# Minibinder against LPS-assembly lipoprotein

The target was the LPS-assembly lipoprotein from Caulobacterales.

Target sequence: MRGILAGAATAAMLGLSACGGFTPLYATPGVTSALRAVDITTPQNRIGFLMREQLNDQLSRRLDEPARYRLELTAEEVRSARGLRVNNVASDFELVLRIGYRLVDSGTSRVLLSGVAPVTVFYVSADAPYAGIAAQQDAQERAANQAAIQIRLDLSRYFNRLATNPAPRTP

Starting binder: SLLEEVVAFAKEAIKELGLEELEKELEEKAKKAKEGDEEGIKELIEFLQKLLKIAEEKGKNFPDFEWLLIGLIAKYKAAQ

Predicted complex (target, then binder):
Amino acid sequence: MRGILAGAATAAMLGLSACGGFTPLYATPGVTSALRAVDITTPQNRIGFLMREQLNDQLSRRLDEPARYRLELTAEEVRSARGLRVNNVASDFELVLRIGYRLVDSGTSRVLLSGVAPVTVFYVSADAPYAGIAAQQDAQERAANQAAIQIRLDLSRYFNRLATNPAPRTP
Amino acid sequence: SLLEEVVAFAKEAIKELGLEELEKELEEKAKKAKEGDEEGIKELIEFLQKLLKIAEEKGKNFPDFEWLLIGLIAKYKAAQ
């Protein structure tokens, strides 16, 4: 009984990347190394700096390794008032962040994957000028973090597909 | 250029959506925008945003077009 279970477990482990069921994204060895090899290109503004910081963290970028890929970002931020609070000075705001991304092979410059990470966050703008600025900056950080998490998931799915669907060649 | 690239992808989106009647309007707005007219660039962006909205209503995704449009909008806003 135990020998049969050990054999079945070994065969299942060897087949996980190729043969059906589901493969957890983190269990595919090539995905983690591919994510680490992604350099981030952003607009030179606050959202761009936040996205670079968040994505470098989310992808566990190893700057001592050469980049195999570039992730090229475009970013649009729209703030909209949602209403006034009881004192007619503070207002609720909606921040919509749209991060467009292209994953590019560094060697060939081919676009491998394109997508968009749309994020909506809310914040309150107080009547004190410094507190209002801090609230907006906090909202930008929250939006950038959420966008970076979504982009990591999209890239992980892509790299997992590459790792499990090699080029169709017969020996 | 960014402007030329976004127009090229918009033409592909128009064809895939079956909206070929819009191609002339796209080319006219693109020509005006290419001349550097600030109002022309705004009109092109508004047209492209409408096109993207139609695509969303039809359940179609055009991520390269959207990536480029996001970049164009950001560049226009930075120029004020």
């Amino acid at each position: 009984m135990r020998g049969i279970l050990a054999g079945a477990a070994t065969a299942a482990m060897l087949g996980l990347s190729a043969c059906g069921g589901f493969t957890p994204l983190y269990a595919t060895p090539g995905v983690t190394s591919a994510l680490r090899a992604v350099d981030i290109t952003t607009p030179q503004n606050r959202i761009g700096f936040l996205m670079r910081e968040q994505l470098n963290d989310q992808l566990s970028r190893r700057l001592d390794e050469p980049a195999r890929y570039r992730l090229e970002l475009t970013a649009e931020e729209v703030r909209s008032a949602r209403g006034l609070r009881v004192n007619n000075v503070a207002s609720d705001f909606e921040l919509v962040l749209r991060i467009g991304y292209r994953l590019v092979d560094s060697g060939t410059s081919r676009v491998l994957l394109s997508g968009v990470a749309p994020v909506t966050v809310f914040y309150v703008s107080a009547d004190a000028p410094y507190a209002g600025i801090a609230a907006q900056q906090d909202a930008q950080e929250r939006a950038a973090n959420q966008a970076a998490i979504q982009i990591r998931l999209d890239l992980s799915r892509y790299f997992n597909r590459l790792a499990t669907n090699p080029a169709p060649r017969t020996p | 250029s960014l402007l030329e690239e976004v127009v090229a992808f918009a033409k592909e989106a128009i064809k895939e959506l079956g909206l070929e009647e819009l191609e002339k309007e796209l080319e006219e707005k693109a020509k005006k925008a290419k001349e550097g007219d600030e109002e022309g660039i705004k009109e092109l962006i508004e047209f492209l945003q409408k096109l993207l909205k139609i695509a969303e209503e039809k359940g179609k995704n055009f991520p390269d077009f959207e990536w480029l449009l996001i970049g164009l909008i950001a560049k226009y806003k930075a120029a004020q």

All structures and binding changes described here were predicted by a computational model, and none was measured.

## The binder's fourth helix

Trial 1 compared Ile70→Thr with the template (the best design so far, initially the starting binder), and the computed outcome was strongly negative for binding. Ile70 had rested against target strand residues Thr74, Ala75, Glu76, Arg98 and Val116, whereas the variant could not be placed reliably. Smaller, more polar threonine probably fitted that patch poorly.

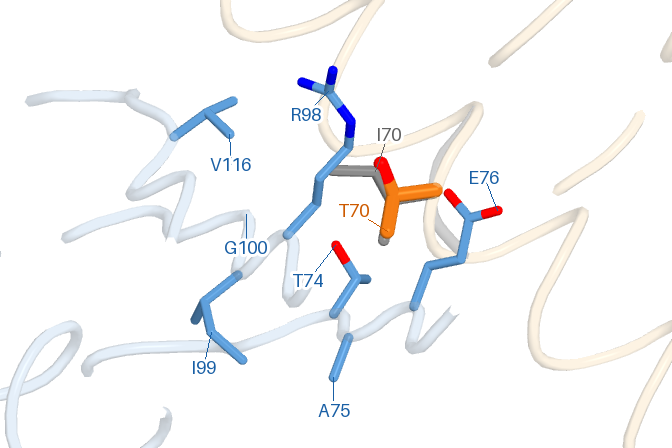
Ile70→Thr laid onto the template's pose, with the old side chain gray, the new one orange, and target residues including Thr74, Arg98 and Val116 blue. Here and below, any dashes link polar atoms that lie close in one sampled model; the discussion ignores those that don't recur across predictions.

For trial 2, the model's guess was that Ile70→Tyr greatly weakened binding. No dependable pose emerged. A long aromatic side chain may not have suited the space between target Thr74, Arg98 and Val116 that compact isoleucine had filled.

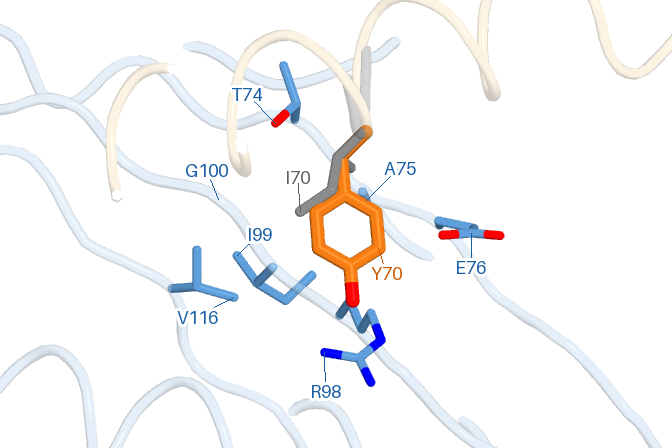
Ile70→Tyr laid onto the template's pose, near target Thr74, Arg98 and Val116.

Trial 3 assessed Leu68→Asp, and the binder was predicted to fall far short of the template. Leu68 had only grazed target Arg102. Aspartate could in principle pair with arginine, but no convincing complex resulted. Its short, charged side chain may have unsettled the helix without reaching a partner.

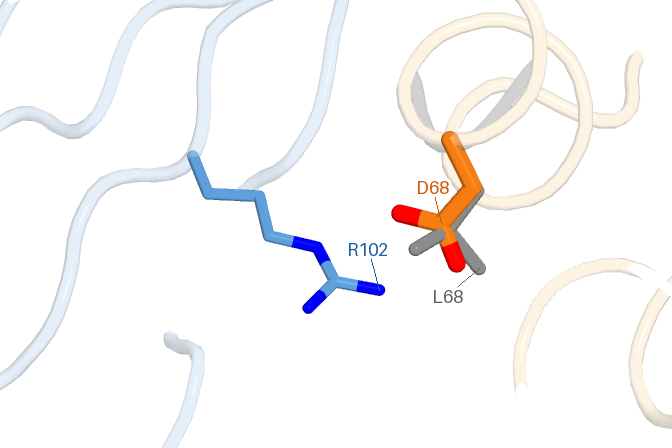
Leu68→Asp overlaid on the template's pose, beside target Arg102.

Per the model, binding after Ala74→Pro in trial 4 moved sharply downward. The binder's Ala74 had made only glancing contact with target Ala75, too little to explain why the variant lacked a reliable pose. Proline cannot donate a backbone hydrogen bond and probably distorted the helix.

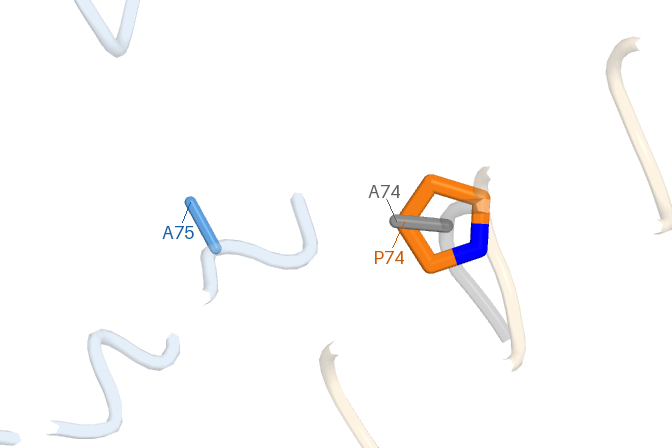
Ala74→Pro overlaid on the template's pose, beside target Ala75.

Trial 5 set Ile70→Asn against the template, with a strongly negative computed outcome. No trustworthy arrangement replaced isoleucine's contacts across the target strands. Asparagine is similar in size but polar and differently branched, suggesting that size alone was not enough.

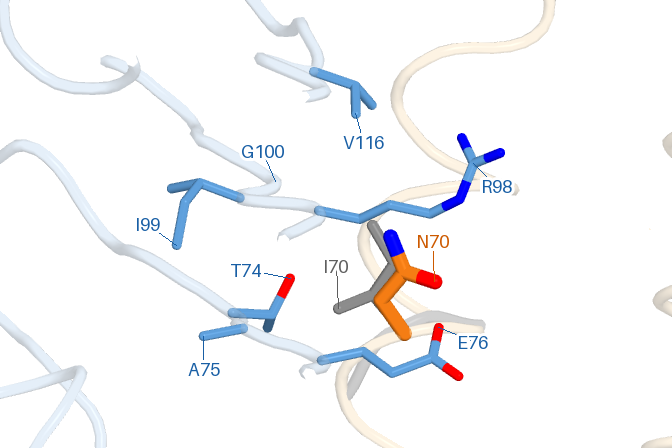
Ile70→Asn laid onto the template's pose, near target Thr74, Glu76 and Arg98.

## Binder residues facing target Ser114 and Val116

In trial 6, the prediction was that Pro63→Glu weakened binding severely. Pro63 had leaned on target Ser114, and the variant's placement was uncertain. A flexible, charged side chain was probably a poor substitute for the compact ring.

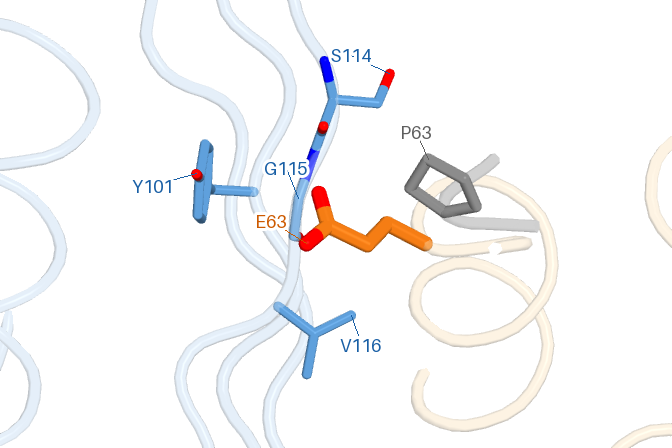
Pro63→Glu overlaid on the template's pose, near target Tyr101, Ser114 and Val116.

Trial 7 assessed Pro63→Asn, and the modelled binder greatly underperformed the template. Again there was no reliable pose to preserve the contact with target Ser114. Since asparagine is neutral, losing proline's shape or rigidity seemed a likelier explanation for both swaps than charge.

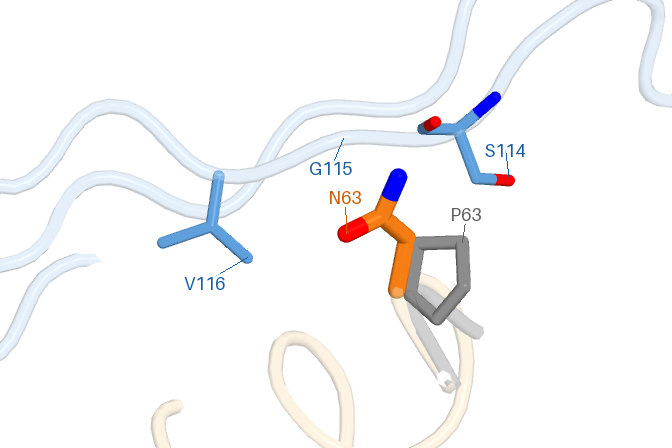
Pro63→Asn overlaid on the template's pose, near target Ser114, Gly115 and Val116.

Predicted binding after Glu66→Tyr in trial 8 dropped steeply. Glu66 had formed a salt bridge with target Arg98 and touched Val116, while the variant found no clear seat. Tyrosine removed the complementary charge and added bulk, either of which could have mattered.

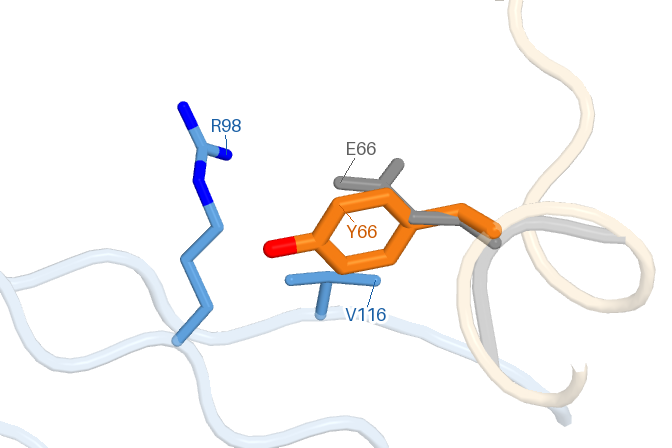
Glu66→Tyr laid onto the template's pose, beside target Arg98 and Val116.

## The first helix and binder positions 71 and 77

Trial 9 compared Phe9→Tyr with the template, and the computed outcome was about flat for binding. Neither residue at this first-helix position made lasting contact with the target, so the added hydroxyl probably had little to change. The swap was not kept.

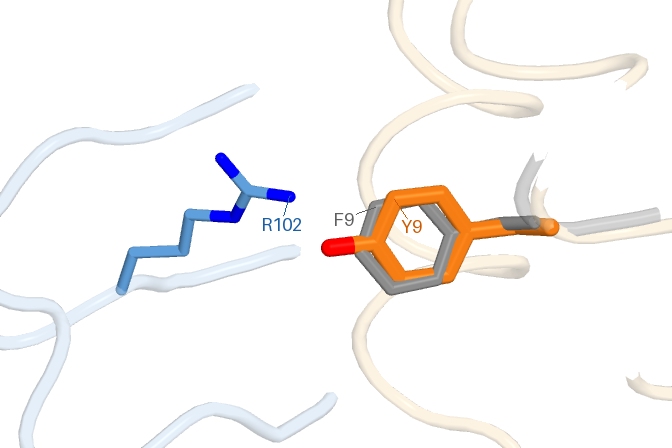
Phe9→Tyr, with target Arg102 drawn.

For trial 10, Gly71→Tyr was expected to weaken binding greatly. Gly71 had just brushed target Thr74, and the variant could not be positioned with confidence. Having no side chain may have let the helix approach the strand closely, leaving no room for a ring.

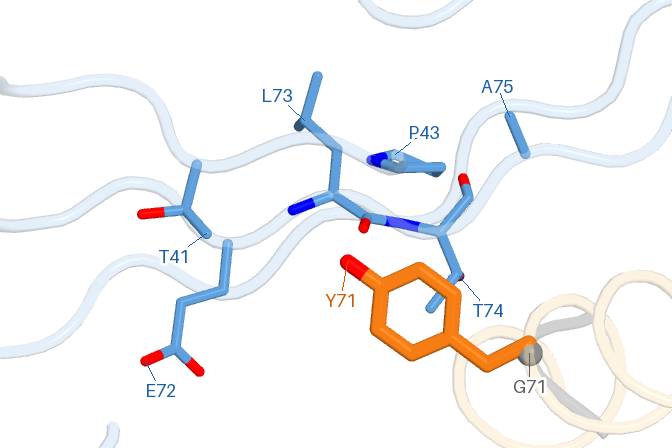
Gly71→Tyr overlaid on the template's pose, near target Thr41, Pro43, Glu72 and Thr74.

Trial 11 assessed Lys77→Trp, and the binder trailed the template by a wide predicted margin. Lys77 had made a salt bridge with target Glu76, which bulky, uncharged tryptophan could not reproduce. That may explain why no credible pose emerged. The starting binder remained the template.

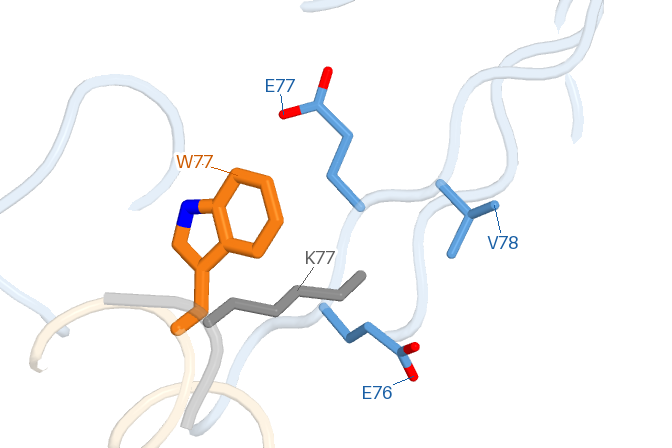
Lys77→Trp laid onto the template's pose, beside target Glu76, Glu77 and Val78.

## Binder residues facing target Thr74 and Arg102

Per the model, binding after Trp67→Tyr in trial 12 moved upward. Trp67 had hydrogen-bonded to the backbone of target Glu72 and Gly100, made a backbone hydrogen bond to Thr74, and lain against those residues, Tyr101 and Arg102. Tyrosine retained the packing with target Thr74, Gly100, Tyr101 and Arg102 but none of the hydrogen bonds. The contacts did not explain the gain, though a smaller ring may have seated more easily. Tyr67 entered the template.

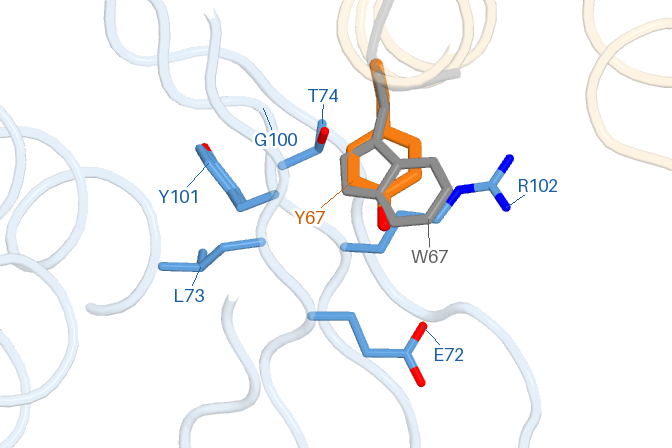
Trp67→Tyr among target Glu72, Thr74, Gly100, Tyr101 and Arg102.

Trial 13 set Ile70→Leu against this new template, and the computed outcome was strongly negative. Like isoleucine, leucine touched target Thr74, Arg98 and Val116. It traded contact with target Ala75 for Glu76 and added a backbone hydrogen bond to Thr74, but binder Lys77 lost its salt bridge to target Glu76. Moving the side-chain branch may have shifted the helix, suggesting that shape mattered as well as hydrophobicity. Ile70 stayed.

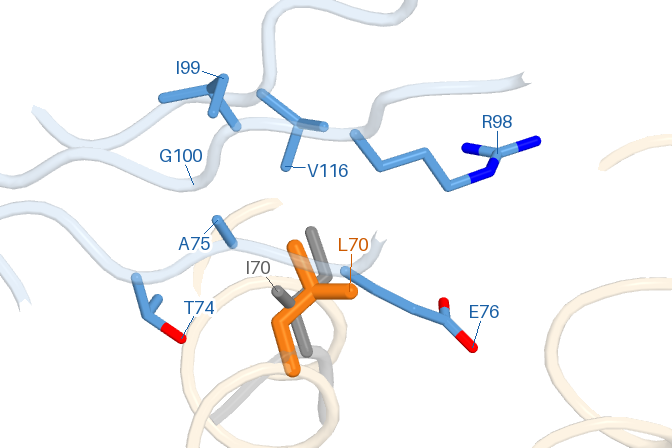
Ile70→Leu among target Thr74, Ala75, Glu76, Arg98 and Val116.

For trial 14, the model's guess was that Leu68→Tyr strengthened binding. In the template, Leu68 lay against target Arg102. Tyrosine maintained that contact and added a hydrogen bond, plausibly because a broad ring with a polar tip complements arginine's flat, hydrogen-donating end. The template now carried Tyr67 and Tyr68.

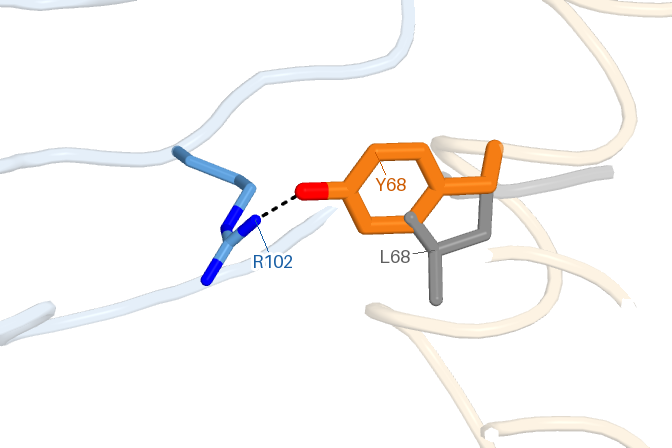
Leu68→Tyr beside target Arg102.

Trial 15 assessed Tyr67→Thr, and the binder was predicted to do far worse than the template. With Tyr68 present, Tyr67 had spread across target Glu72, Leu73, Thr74, Gly100, Tyr101 and Arg102, with a backbone hydrogen bond to Thr74. Threonine gave no dependable pose and was probably too small to cover this surface.

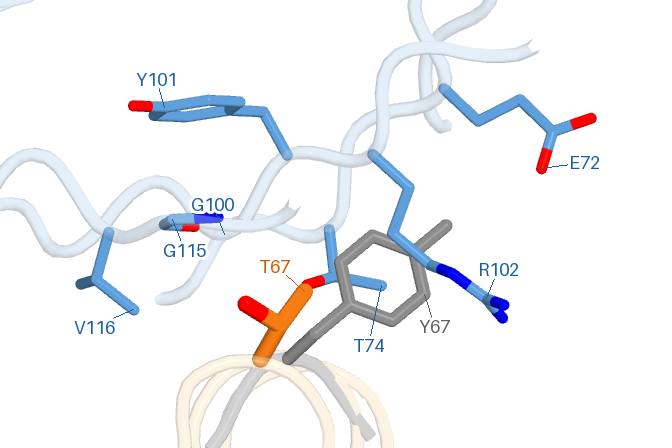
Tyr67→Thr overlaid on the template's pose, near target Thr74, Gly100, Tyr101 and Arg102.

Modelled binding after Tyr67→Phe in trial 16 moved neither clearly up nor down. Phenylalanine reproduced tyrosine's contacts, including the backbone hydrogen bond to target Thr74, implying that the ring mattered more than the hydroxyl. The template kept Tyr67.

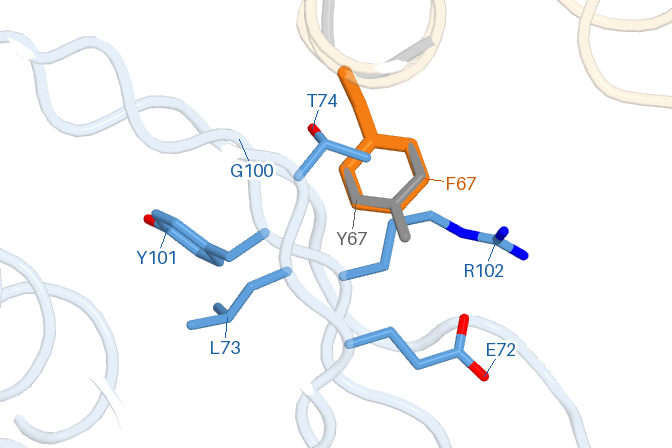
Tyr67→Phe among target Glu72, Leu73, Thr74, Gly100 and Arg102.

Trial 17 compared Tyr68→His with the template, and the computed outcome was negative for binding. Histidine lost the hydrogen bond to target Arg102 and only skimmed that residue. Neighboring binder Tyr67 also lost its contacts with target Glu72 and Leu73 and its backbone hydrogen bond to Thr74. The longer Tyr68, which was retained, may therefore have helped seat its neighbor.

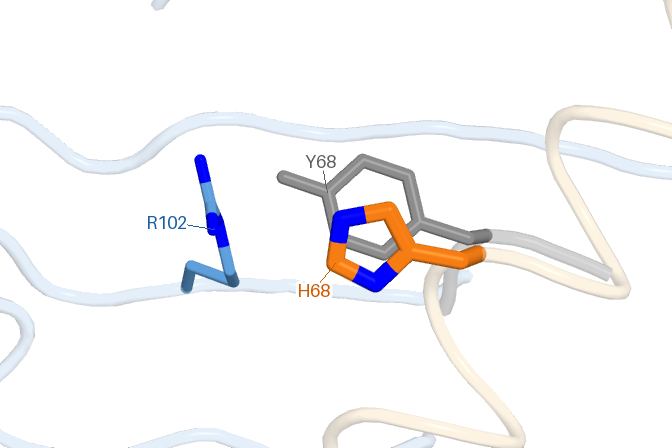
Tyr68→His beside target Arg102.

## The whole interface

The best design came from trial 14 and combined Trp67→Tyr with Leu68→Tyr. It was predicted to bind far better than the starting binder, with moderate confidence in the modelled interface.

Final binder: SLLEEVVAFAKEAIKELGLEELEKELEEKAKKAKEGDEEGIKELIEFLQKLLKIAEEKGKNFPDFEYYLIGLIAKYKAAQ

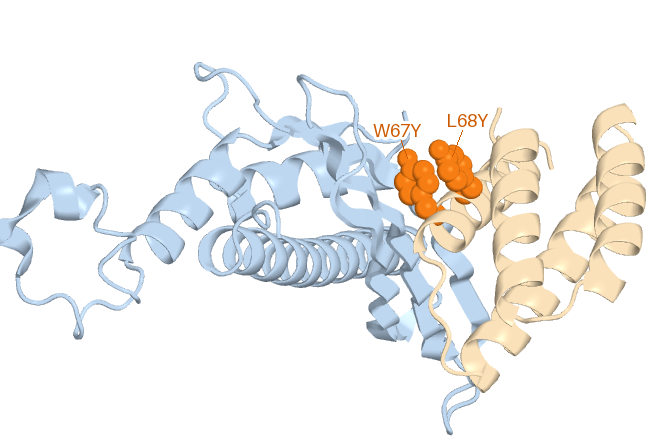
The final complex, with the target pale blue, the binder pale orange, and the side chains from Trp67→Tyr and Leu68→Tyr as orange spheres.

The predictions favored a binder whose fourth helix lay closely against the target's strands. Position 67 did best with a six-membered aromatic ring, tyrosine or phenylalanine, over target Thr74 and Gly100 through Arg102. Position 68 favored tyrosine, which both touched and hydrogen-bonded to target Arg102. Position 70 favored isoleucine's nonpolar, β-branched shape against target Thr74 through Glu76 and Arg98, and even leucine was no substitute.

Around this center, the predictions favored keeping Pro63 against target Ser114 and positively charged Lys77 opposite target Glu76. In the final design, Lys77 also hydrogen-bonded to the backbone of target Glu77. Binder Glu66 was preferred to tyrosine, although the final complex showed its contact with target Val116 without the earlier salt bridge. Binder Asp64 paired with target Arg102 and hydrogen-bonded to Ser114, and binder Ile73 touched target Glu76, but neither position was varied.

The predictions argued against polar or reshaped side chains at binder position 70, a small residue such as threonine at 67, aspartate or histidine at 68, bulky aromatics at 66, 71 and 77, and proline within the helix at 74.